# Fitting an antibody Fv to a Schlafen AlbA-2 domain-containing protein

How do you cover exposed hydrophobic side chains when they sit among lysines, carboxylates and backbone groups that need either water or a polar partner? That is the problem posed by this site on a Schlafen AlbA-2 domain-containing protein from Algoriphagus. All structures and binding effects here are computed, not measured.

Target sequence: MNKHNIEKFDEEFIKKVLKSEEGISLDFKLKVSSKEKIARTISALANTKGGIIVVGISDQKKITGIDPNEEMYMIQDANDKFCIPPANIDFETIKWIDEAPAYNEPSEKFILKAMIHPSKQEIKSPDKNGILKVYRRVNDQSTSTI

Starting Fv: VH: EVQLQQSGPVLVKPGASVKISCKASGYTFTDYLMHWVRQSNGKSLEWIGRINTYSGAASYKHNFKDKASLTVDKSSSTAYMELHSLTSEDSAVYYCARLPLDYWGQGTTLTVSS VL: QAVVTQESALTTSPGETVTLTCRSSTGAGVSGYGVNWVQEKPDHLFTGLIAGTSNRLPGVPARFSGSLIGDKAALTITGAQTEDEAIYFCALNYDGVTVFGGGTKLTVL

A model of the two together, with the target as the first chain:
């Protein structure tokens, strides 16, 4: 199981992330909807230099918020079931206060930071065709090698 | 040289539990996920689930979540499936198969007789 | 839940090209799935042929090929041989779940 989930304010991290683009060590997700897809991202980050998956931010850099316990479960479950061997992952929940929320949207929002440690052992996960592949980050994408 | 050797046929009464083994050889056991599948009436195949042989984490088809329990013993390169609360409808041939379904065990015939 | 449909039986002759198909009930066809093809010979002898829709597994004869044709997955045997008489199952894989078709009995006369 993961370490204790840490809930904190981190305006410096949020500001940095909002100015950043996806890359070799950084990936944005609105939410985790596919365990196989997130497992490929986990494999790619771990096999390259490690990195961070940030959940709760859209491609347009809008902080939408998520249920951090649900998303953490999804990432850990994907890692345990689809990564072989599984990667080492740490989690932090980051609280953010939206000062101008949309109608019926909460002002208090949560973002999940999943920190994927680099791995000395190659981590494989199934591609869309069910074949185990070693994934690596190339720019902002997770690509497979044989 | 890749071989999946399953335990022998089993005859049990309704309500029993059984544990079927699948011993792998000819490759590194913890490098591949393992499927479990059953064949009823000598014809149709049903996917039961899959286990990550390194972590021991298993995925199940919905209708098998309460019927099957998948485990591994890494030291013996053996996967196990335990089947619970057996009924005559569970009579079938059960297979282990390595992801991506390339090598299959020889099958284990389970007969549940009232 | 997806229902996976295959021809129940097909007959071919040695040397002929035969194509088996695999369809999903989802209406979008099989393009969103990883498709496996598996051969069952007598006495429960199962062997994988194709993974990932088109990837021939090691040791599988070159006469077997996998593809997409329209909304279906297809297994083509180019130059069928008598030993190819078997039952062929397709399996669709999506997000960690696998669903088998009903199998096609191929007879080679």
């Amino acid at each position: 199981m993961n370490k204790h989930n840490i809930e904190k304010f981190d305006e410096e991290f949020i500001k940095k992330v909002l100015k950043s683009e996806e890359g070799i060590s950084l990936d944005f997700k609105l939410k985790v909807s596919s365990k196989e897809k997130i497992a490929r991202t986990i494999s790619a980050l771990a096999n390259t230099k490690g990195g961070i998956i940030v959940v709760g931010i859209s491609d347009q850099k809008k902080i939408t918020g998520i249920d951090p316990n649900e998303e953490m479960y999804m990432i850990q479950d994907a890692n345990d079931k689809f990564c072989i061997p599984p990667a080492n992952i740490d989690f932090e929940t980051i609280k953010w206060i939206d000062e101008a929320p949309a109608y019926n949207e909460p002002s208090e929002k949560f973002i999940l930071k999943a920190m994927i440690h680099p791995s000395k052992q190659e981590i494989k996960s199934p591609d869309k065709n069910g074949i185990l592949k070693v994934y690596r980050r190339v720019n902002d994408q997770s690509t497979s090698t044989i | 040289e890749v071989q999946l050797q399953q335990s022998g046929p089993v005859l049990v009464k309704p309500g029993a539990s059984v544990k079927i083994s699948c011993k792998a050889s000819g490759y590194t056991f913890t490098d591949y996920l393992m499927h479990w599948v059953r064949q009823s009436n000598g014809k149709s195949l049903e996917w039961i689930g899959r286990i990550n042989t390194y972590s021991g984490a298993a995925s199940y088809k919905h209708n098998f979540k309460d019927k099957a329990s998948l485990t591994v013993d890494k030291s013996s390169s053996t996967a196990y499936m335990e089947l619970h609360s057996l009924t005559s409808e569970d009579s079938a041939v059960y297979y282990c198969a390595r992801l991506p379904l390339d090598y299959w065990g020889q099958g284990t015939t389970l007969t549940v007789s009232s | 839940q997806a229902v996976v449909t295959q021809e129940s039986a097909l007959t071919t002759s040695p040397g002929e090209t035969v194509t088996l198909t695999c369809r999903s009930s989802t209406g979008a066809g099989v393009s969103g799935y990883g498709v496996n093809w598996v051969q069952e010979k007598p006495d429960h002898l199962f062997t994988g042929l194709i993974a990932g829709t088109s990837n021939r597994l090691p040791g599988v004869p070159a006469r077997f090929s996998g593809s997409l044709i329209g909304d279906k997955a297809a297994l083509t045997i180019t130059g069928a041989q008598t030993e190819d008489e078997a039952i062929y199952f397709c399996a669709l894989n999506y997000d960690g779940v696998t669903v088998f078709g009903g199998g096609t009995k191929l007879t080679v006369l």

Numbering runs sequentially along each chain, without an antibody numbering scheme.

In the starting model, heavy-chain CDR-H2 lies against the target's D80–P86 stretch, where a helix runs into a loop. CDR-H3 and the light chain meet the strands and turn at target P126–L132, and heavy-chain L33 bridges these regions. Light-chain CDR-L3 reaches target S34 and E36. Each step is made on, and compared with, the best design so far.

## The heavy-chain loops and CDR-L2

Heavy-chain Y54F has no appreciable effect on predicted binding. Either ring at this CDR-H2 position rests against target I84, P85 and P86, so the hydroxyl appears dispensable. The starting design stays in place.

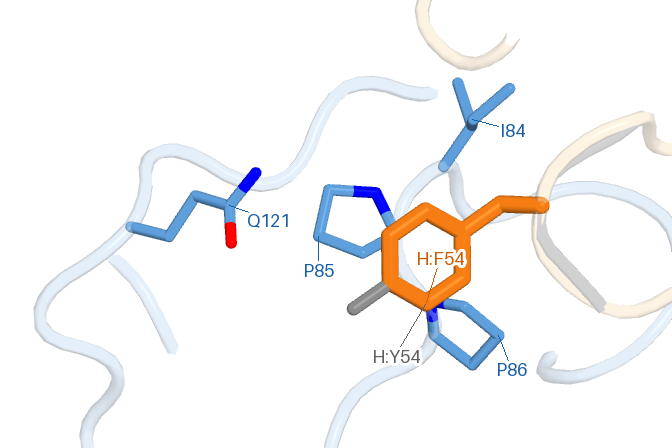
Heavy-chain Y54F is shown with the old side chain in gray, the new one in orange, and target I84, P85, P86 and Q121 in blue. The close-ups each come from a single predicted structure, whose polar contacts are dashed; the text counts only contacts that most of the models share.

With heavy-chain L99F, the complex is predicted to form less readily. In CDR-H3, leucine contacts target L132, while phenylalanine also reaches P126, G130 and I131. However, heavy-chain L33 loses target L132, and light-chain A51 loses target I131. The ring may win its contacts by displacing its neighbours, and it is not kept.

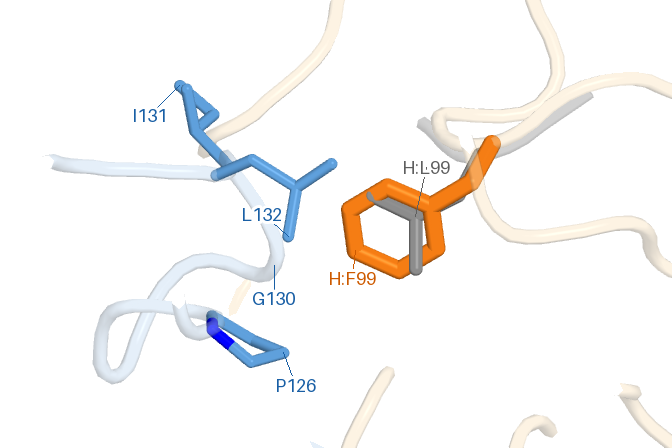
Heavy-chain L99F is shown with target P126, G130, I131 and L132.

The computed effect of heavy-chain S59G together with light-chain G52N is strongly negative. Beforehand, the CDR-H2 serine only grazes target K81, and the CDR-L2 glycine grazes target N129 and I131. Afterwards there is no reliable model of the complex, and this step cannot apportion the blame. Both mutations are dropped.

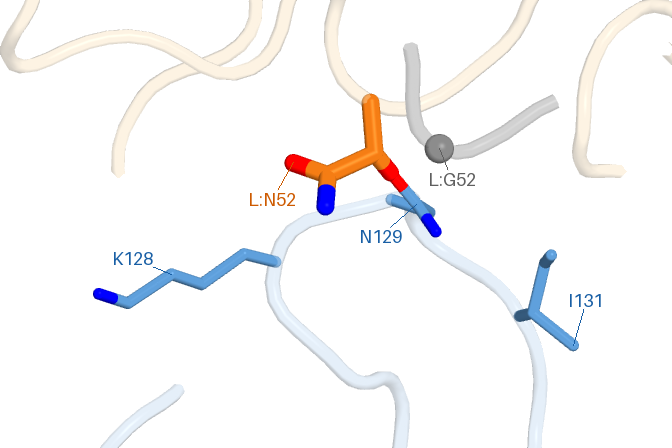
Light-chain G52N is shown with target K128, N129 and I131.

## CDR-L3 and the middle of the interface

Given light-chain Y94F, the Fv is expected to bind better. The CDR-L3 tyrosine just brushes target E36, and phenylalanine makes no lasting contact. Elsewhere, heavy-chain R50 settles against target F82, and light-chain N93 gains a hydrogen bond to target E36 as the backbone of light-chain D95 loses its own. The benefit is probably indirect, perhaps through how the loop sits. Y94F is carried forward.

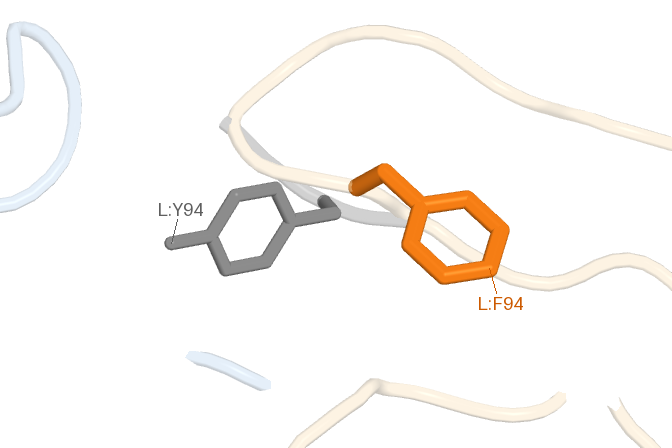
Light-chain Y94F is shown with no target residue near enough to draw.

The heavy-chain L33I variant shows far poorer predicted binding. This CDR-H1 leucine lies against target I84, whereas the isoleucine variant cannot be placed with confidence. Both residues are hydrophobic and equal in size, so branching next to the backbone may be the problem. Leucine stays.

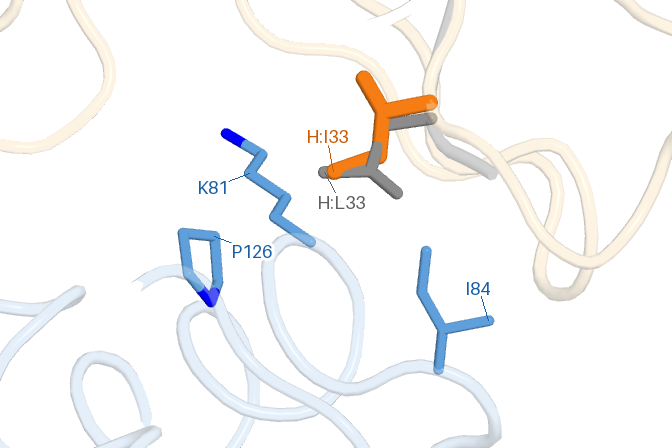
Heavy-chain L33I is shown with target K81, I84 and P126.

The paired heavy-chain mutations L33F and L99Q enhance predicted affinity. Where L33 touches only target I84, F33 spans F82, I84, P126 and L132, a hydrophobic patch that plausibly suits a broad ring. Heavy-chain Q99 trades leucine's contact with target L132 for a hydrogen bond to the G130 backbone.

Heavy-chain R50 and light-chain D95 also gain hydrogen bonds to the target backbone, at K81 and E36 respectively, while light-chain G34 loses its backbone bond to target K128. This step alone credits neither mutation separately, and both enter the best design so far.

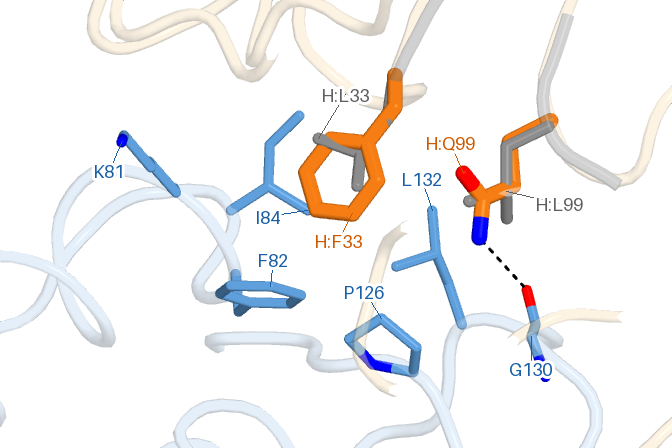
Heavy-chain L33F and L99Q are shown with target F82, I84, P126, G130 and L132.

## The light-chain rim and CDR-H2

Light-chain D95R leaves predicted binding about the same. The CDR-L3 aspartate hydrogen-bonds to target S34 and the E36 backbone, but sits near E36's negative charge. Arginine removes both the repulsion and those bonds, and binds E36 through its own backbone without forming a salt bridge. Heavy-chain packing also shifts, and the gains and losses may cancel. Aspartate is retained.

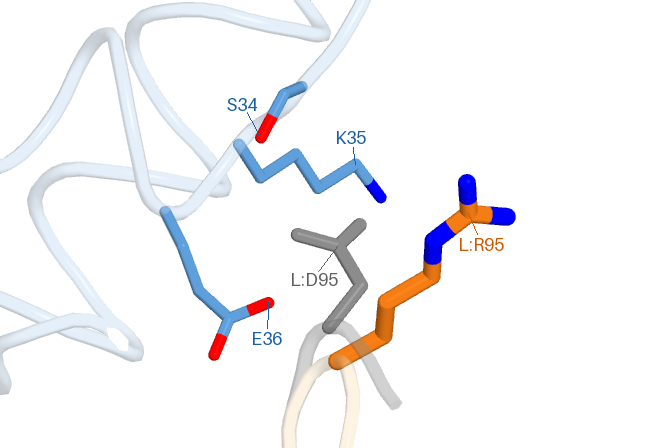
Light-chain D95R is shown with target S34, K35 and E36.

After heavy-chain Y54I, the modelled complex forms less readily. Isoleucine still meets target I84, P85 and P86, while heavy-chain S55 gains contact with target D80 and heavy-chain N52 loses target K81. The contacts do not clearly explain the drop. Since phenylalanine is tolerated here, a flat ring probably suits the prolines better than a branched chain does. Tyrosine stays.

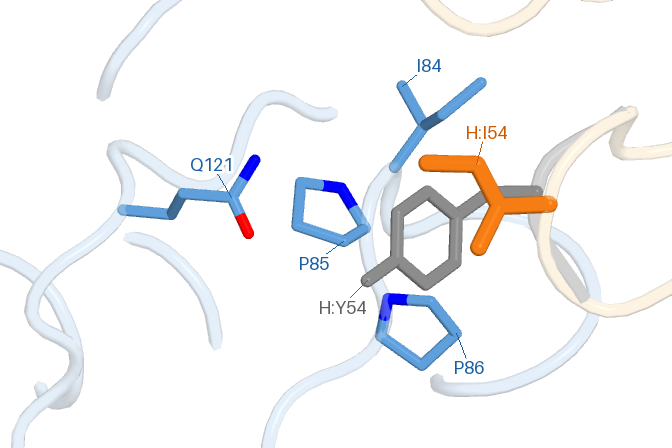
Heavy-chain Y54I is shown with target I84, P85, P86 and Q121.

The predicted effect of light-chain Y33G is neutral. This CDR-L1 tyrosine has no persistent target contact, and glycine only skims target K128 and N129. Light-chain G34 recovers its backbone bond to K128, and light-chain D95 nestles against target S34, with no net benefit. The mutation is not adopted.

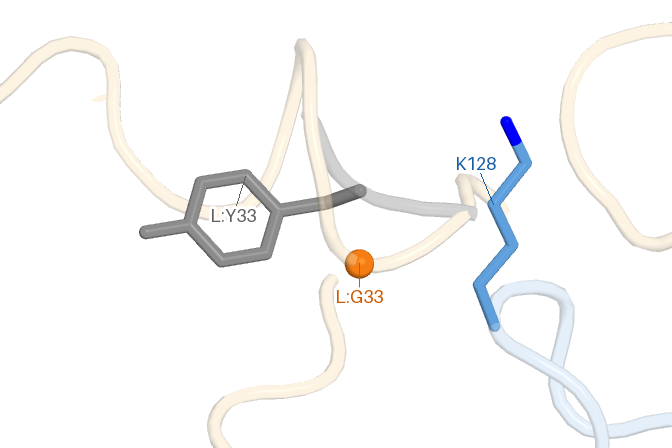
Light-chain Y33G is shown with target K128.

If the Fv is given heavy-chain N52H, it is expected to bind far worse. The CDR-H2 asparagine hydrogen-bonds to the target backbone at D80 and C83 and lies against K81 and I84. With histidine, no dependable bound arrangement emerges. Backbone groups have little freedom to adjust, so a bulkier ring probably cannot reproduce the amide's geometry. Asparagine is kept.

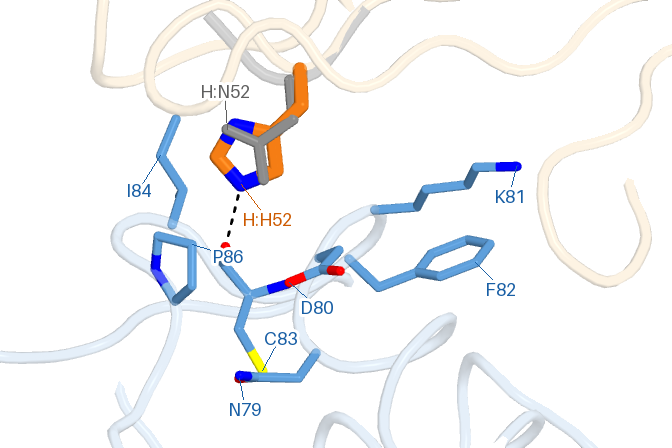
Heavy-chain N52H is shown with target N79 through I84 and P86.

## Around target F82 and I84

The heavy-chain F33Y variant shows much poorer computed binding. Tyrosine hydrogen-bonds to the target F82 backbone and still touches L132, but gives up phenylalanine's packing with F82, I84 and P126. Heavy-chain R50 and N52 lose contacts with target K81, and light-chain D95 loses its bond to target S34. Accommodating the hydroxyl seems to pull the ring off its patch, and the mutation is discarded.

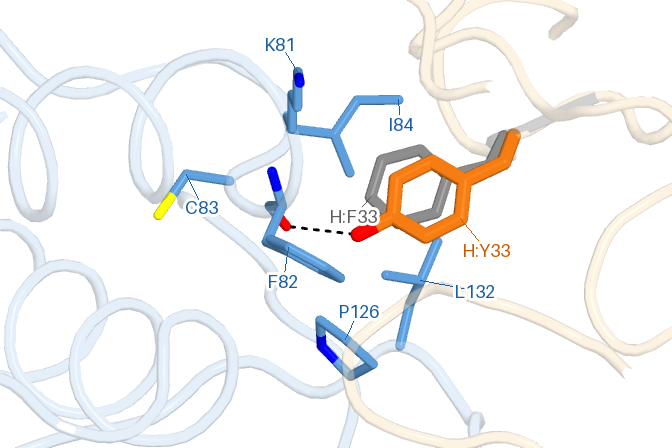
Heavy-chain F33Y is shown with target F82, C83, I84, P126 and L132.

The heavy-chain F33L reversion reduces predicted affinity. Leucine holds target I84 but no longer reaches F82, P126 or L132, and heavy-chain R50 loses its bond to the target K81 backbone. Because heavy-chain Q99 is still present, this isolates a contribution from phenylalanine, presumably its wider hydrophobic coverage. F33 stays.

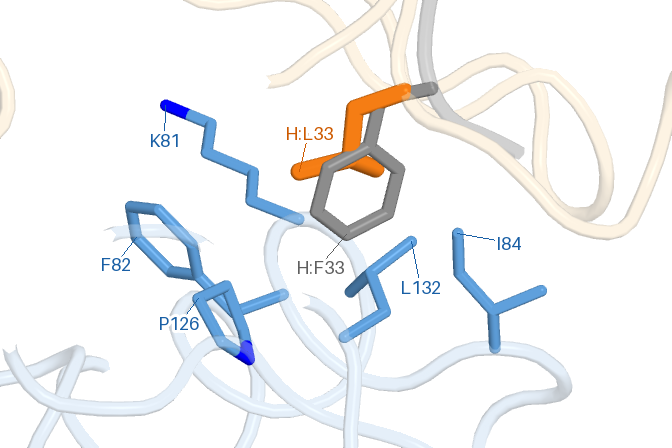
Heavy-chain F33L is shown with target K81, F82, I84, P126 and L132.

Heavy-chain T53I makes essentially no difference to modelled binding. The CDR-H2 threonine scarcely reaches target I84, and isoleucine finds no consistent partner, although light-chain D95 gains contact with target S34. The extra hydrophobic surface apparently goes unused, so threonine remains.

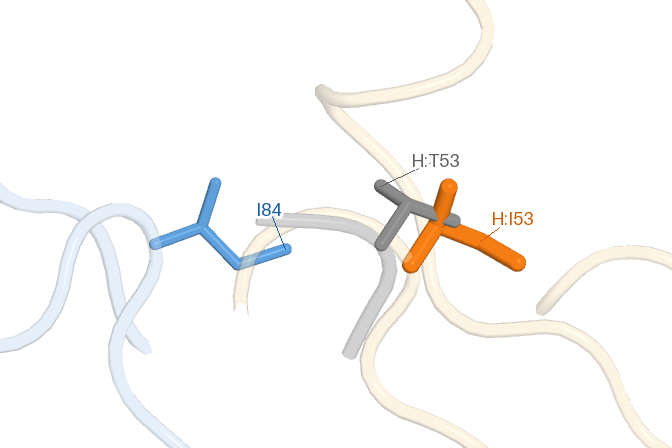
Heavy-chain T53I is shown with target I84.

## The target's K128–N129 turn and the CDR-H1 edge

With light-chain N93R, the complex is predicted to form more readily. In the best design so far, this CDR-L3 asparagine no longer has a stable target contact. Arginine forms a salt bridge with target E36, hydrogen-bonds to the D127 and K128 backbone, and lies along N129 and G130. Its length and charged tip seem well suited to linking an acid with nearby carbonyls.

The backbones of light-chain S31 and V35 also gain bonds to target K128 and N129, and heavy-chain Q99 closes against target G130. Heavy-chain R50 loses its bond to target K81, and heavy-chain N52 its contact with target I84. N93R is carried forward.

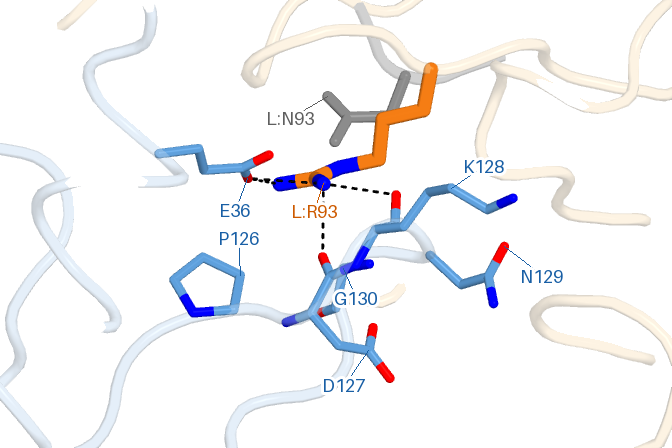
Light-chain N93R is shown with target E36 and P126 through G130.

The effect of heavy-chain T30Y on computed binding is neutral. Both residues at this CDR-H1 position make only glancing contact with target I84, so the larger ring appears to add nothing. It is not kept.

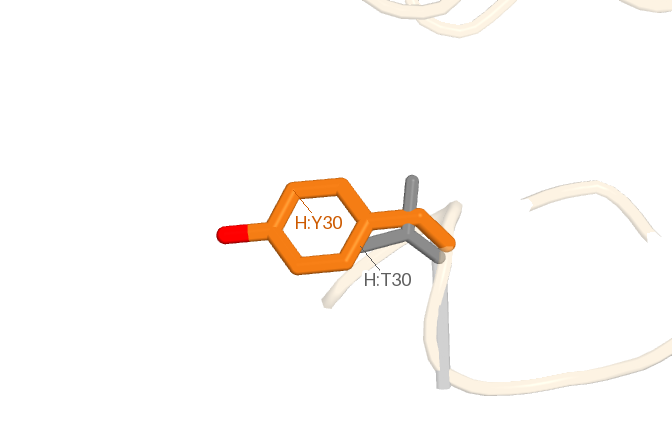
Heavy-chain T30Y is shown with no target residue within drawing range.

Given heavy-chain D31L and light-chain G52W together, the Fv is expected to bind much worse. The CDR-H1 aspartate lightly brushes target I84 and L132, and the CDR-L2 glycine brushes target N129. The variant yields no trustworthy complex to inspect. Tryptophan may crowd the turn, but its effect cannot be separated from leucine's. Neither is adopted.

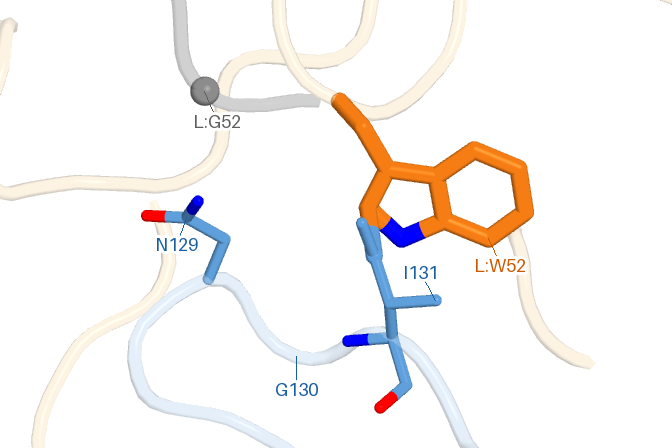
Light-chain G52W is shown with target N129, G130 and I131.

The light-chain G52N variant shows far poorer predicted binding. Where glycine hardly meets target N129, asparagine hydrogen-bonds to it and presses against both N129 and I131. Yet light-chain V35 and N36 lose their own bonds to N129, and heavy-chain N52 swaps contact with target K81 for I84.

A side chain here probably blocks the close approach of CDR-L1. That would fit both earlier pairs that replace this glycine, though it does not clear their heavy-chain mutations. Glycine stays.

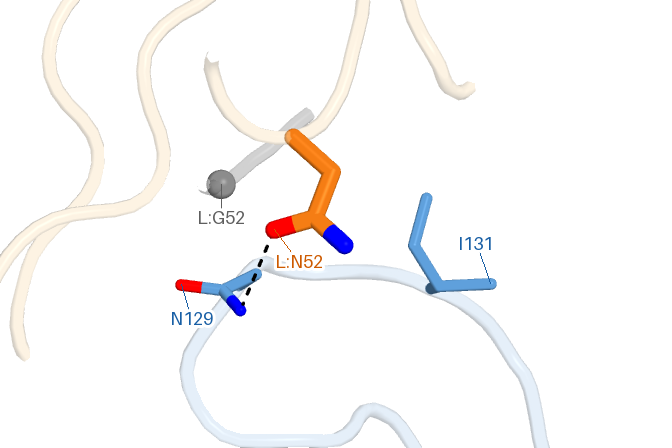
Light-chain G52N is shown with target N129 and I131.

## The whole interface

The best design overall carries heavy-chain L33F and L99Q with light-chain N93R and Y94F. It is predicted to bind far better than the start, and its interface is modelled with confidence.

Final Fv: VH: EVQLQQSGPVLVKPGASVKISCKASGYTFTDYFMHWVRQSNGKSLEWIGRINTYSGAASYKHNFKDKASLTVDKSSSTAYMELHSLTSEDSAVYYCARQPLDYWGQGTTLTVSS VL: QAVVTQESALTTSPGETVTLTCRSSTGAGVSGYGVNWVQEKPDHLFTGLIAGTSNRLPGVPARFSGSLIGDKAALTITGAQTEDEAIYFCALRFDGVTVFGGGTKLTVL

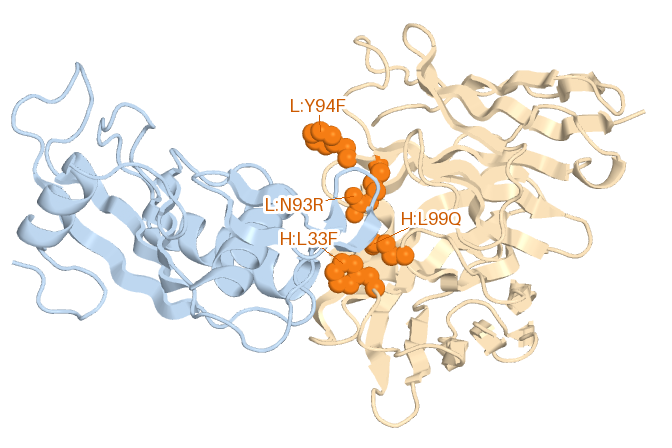
The whole final complex is shown with the target in pale blue, the Fv in pale orange, and side chains that differ from the start as orange spheres.

On the heavy chain, the predictions favor phenylalanine at position 33 to cover target F82, I84, P126 and L132. They also favor asparagine at 52 for the target backbone at D80 and C83, and an aromatic ring at 54 over target I84–P86. Glutamine at 99 fits beside target G130, though its separate benefit is unestablished.

On the light chain, they favor arginine at 93 to link target E36 with the D127–G130 stretch, phenylalanine at 94, and glycine at 52 to leave room beside target N129.

The changes to avoid are a hydroxyl or an aliphatic replacement at heavy-chain 33, histidine at heavy-chain 52, isoleucine at heavy-chain 54, phenylalanine at heavy-chain 99, and added bulk at light-chain 52. In these models, a new contact often comes at the cost of existing ones, so check what its neighbours give up.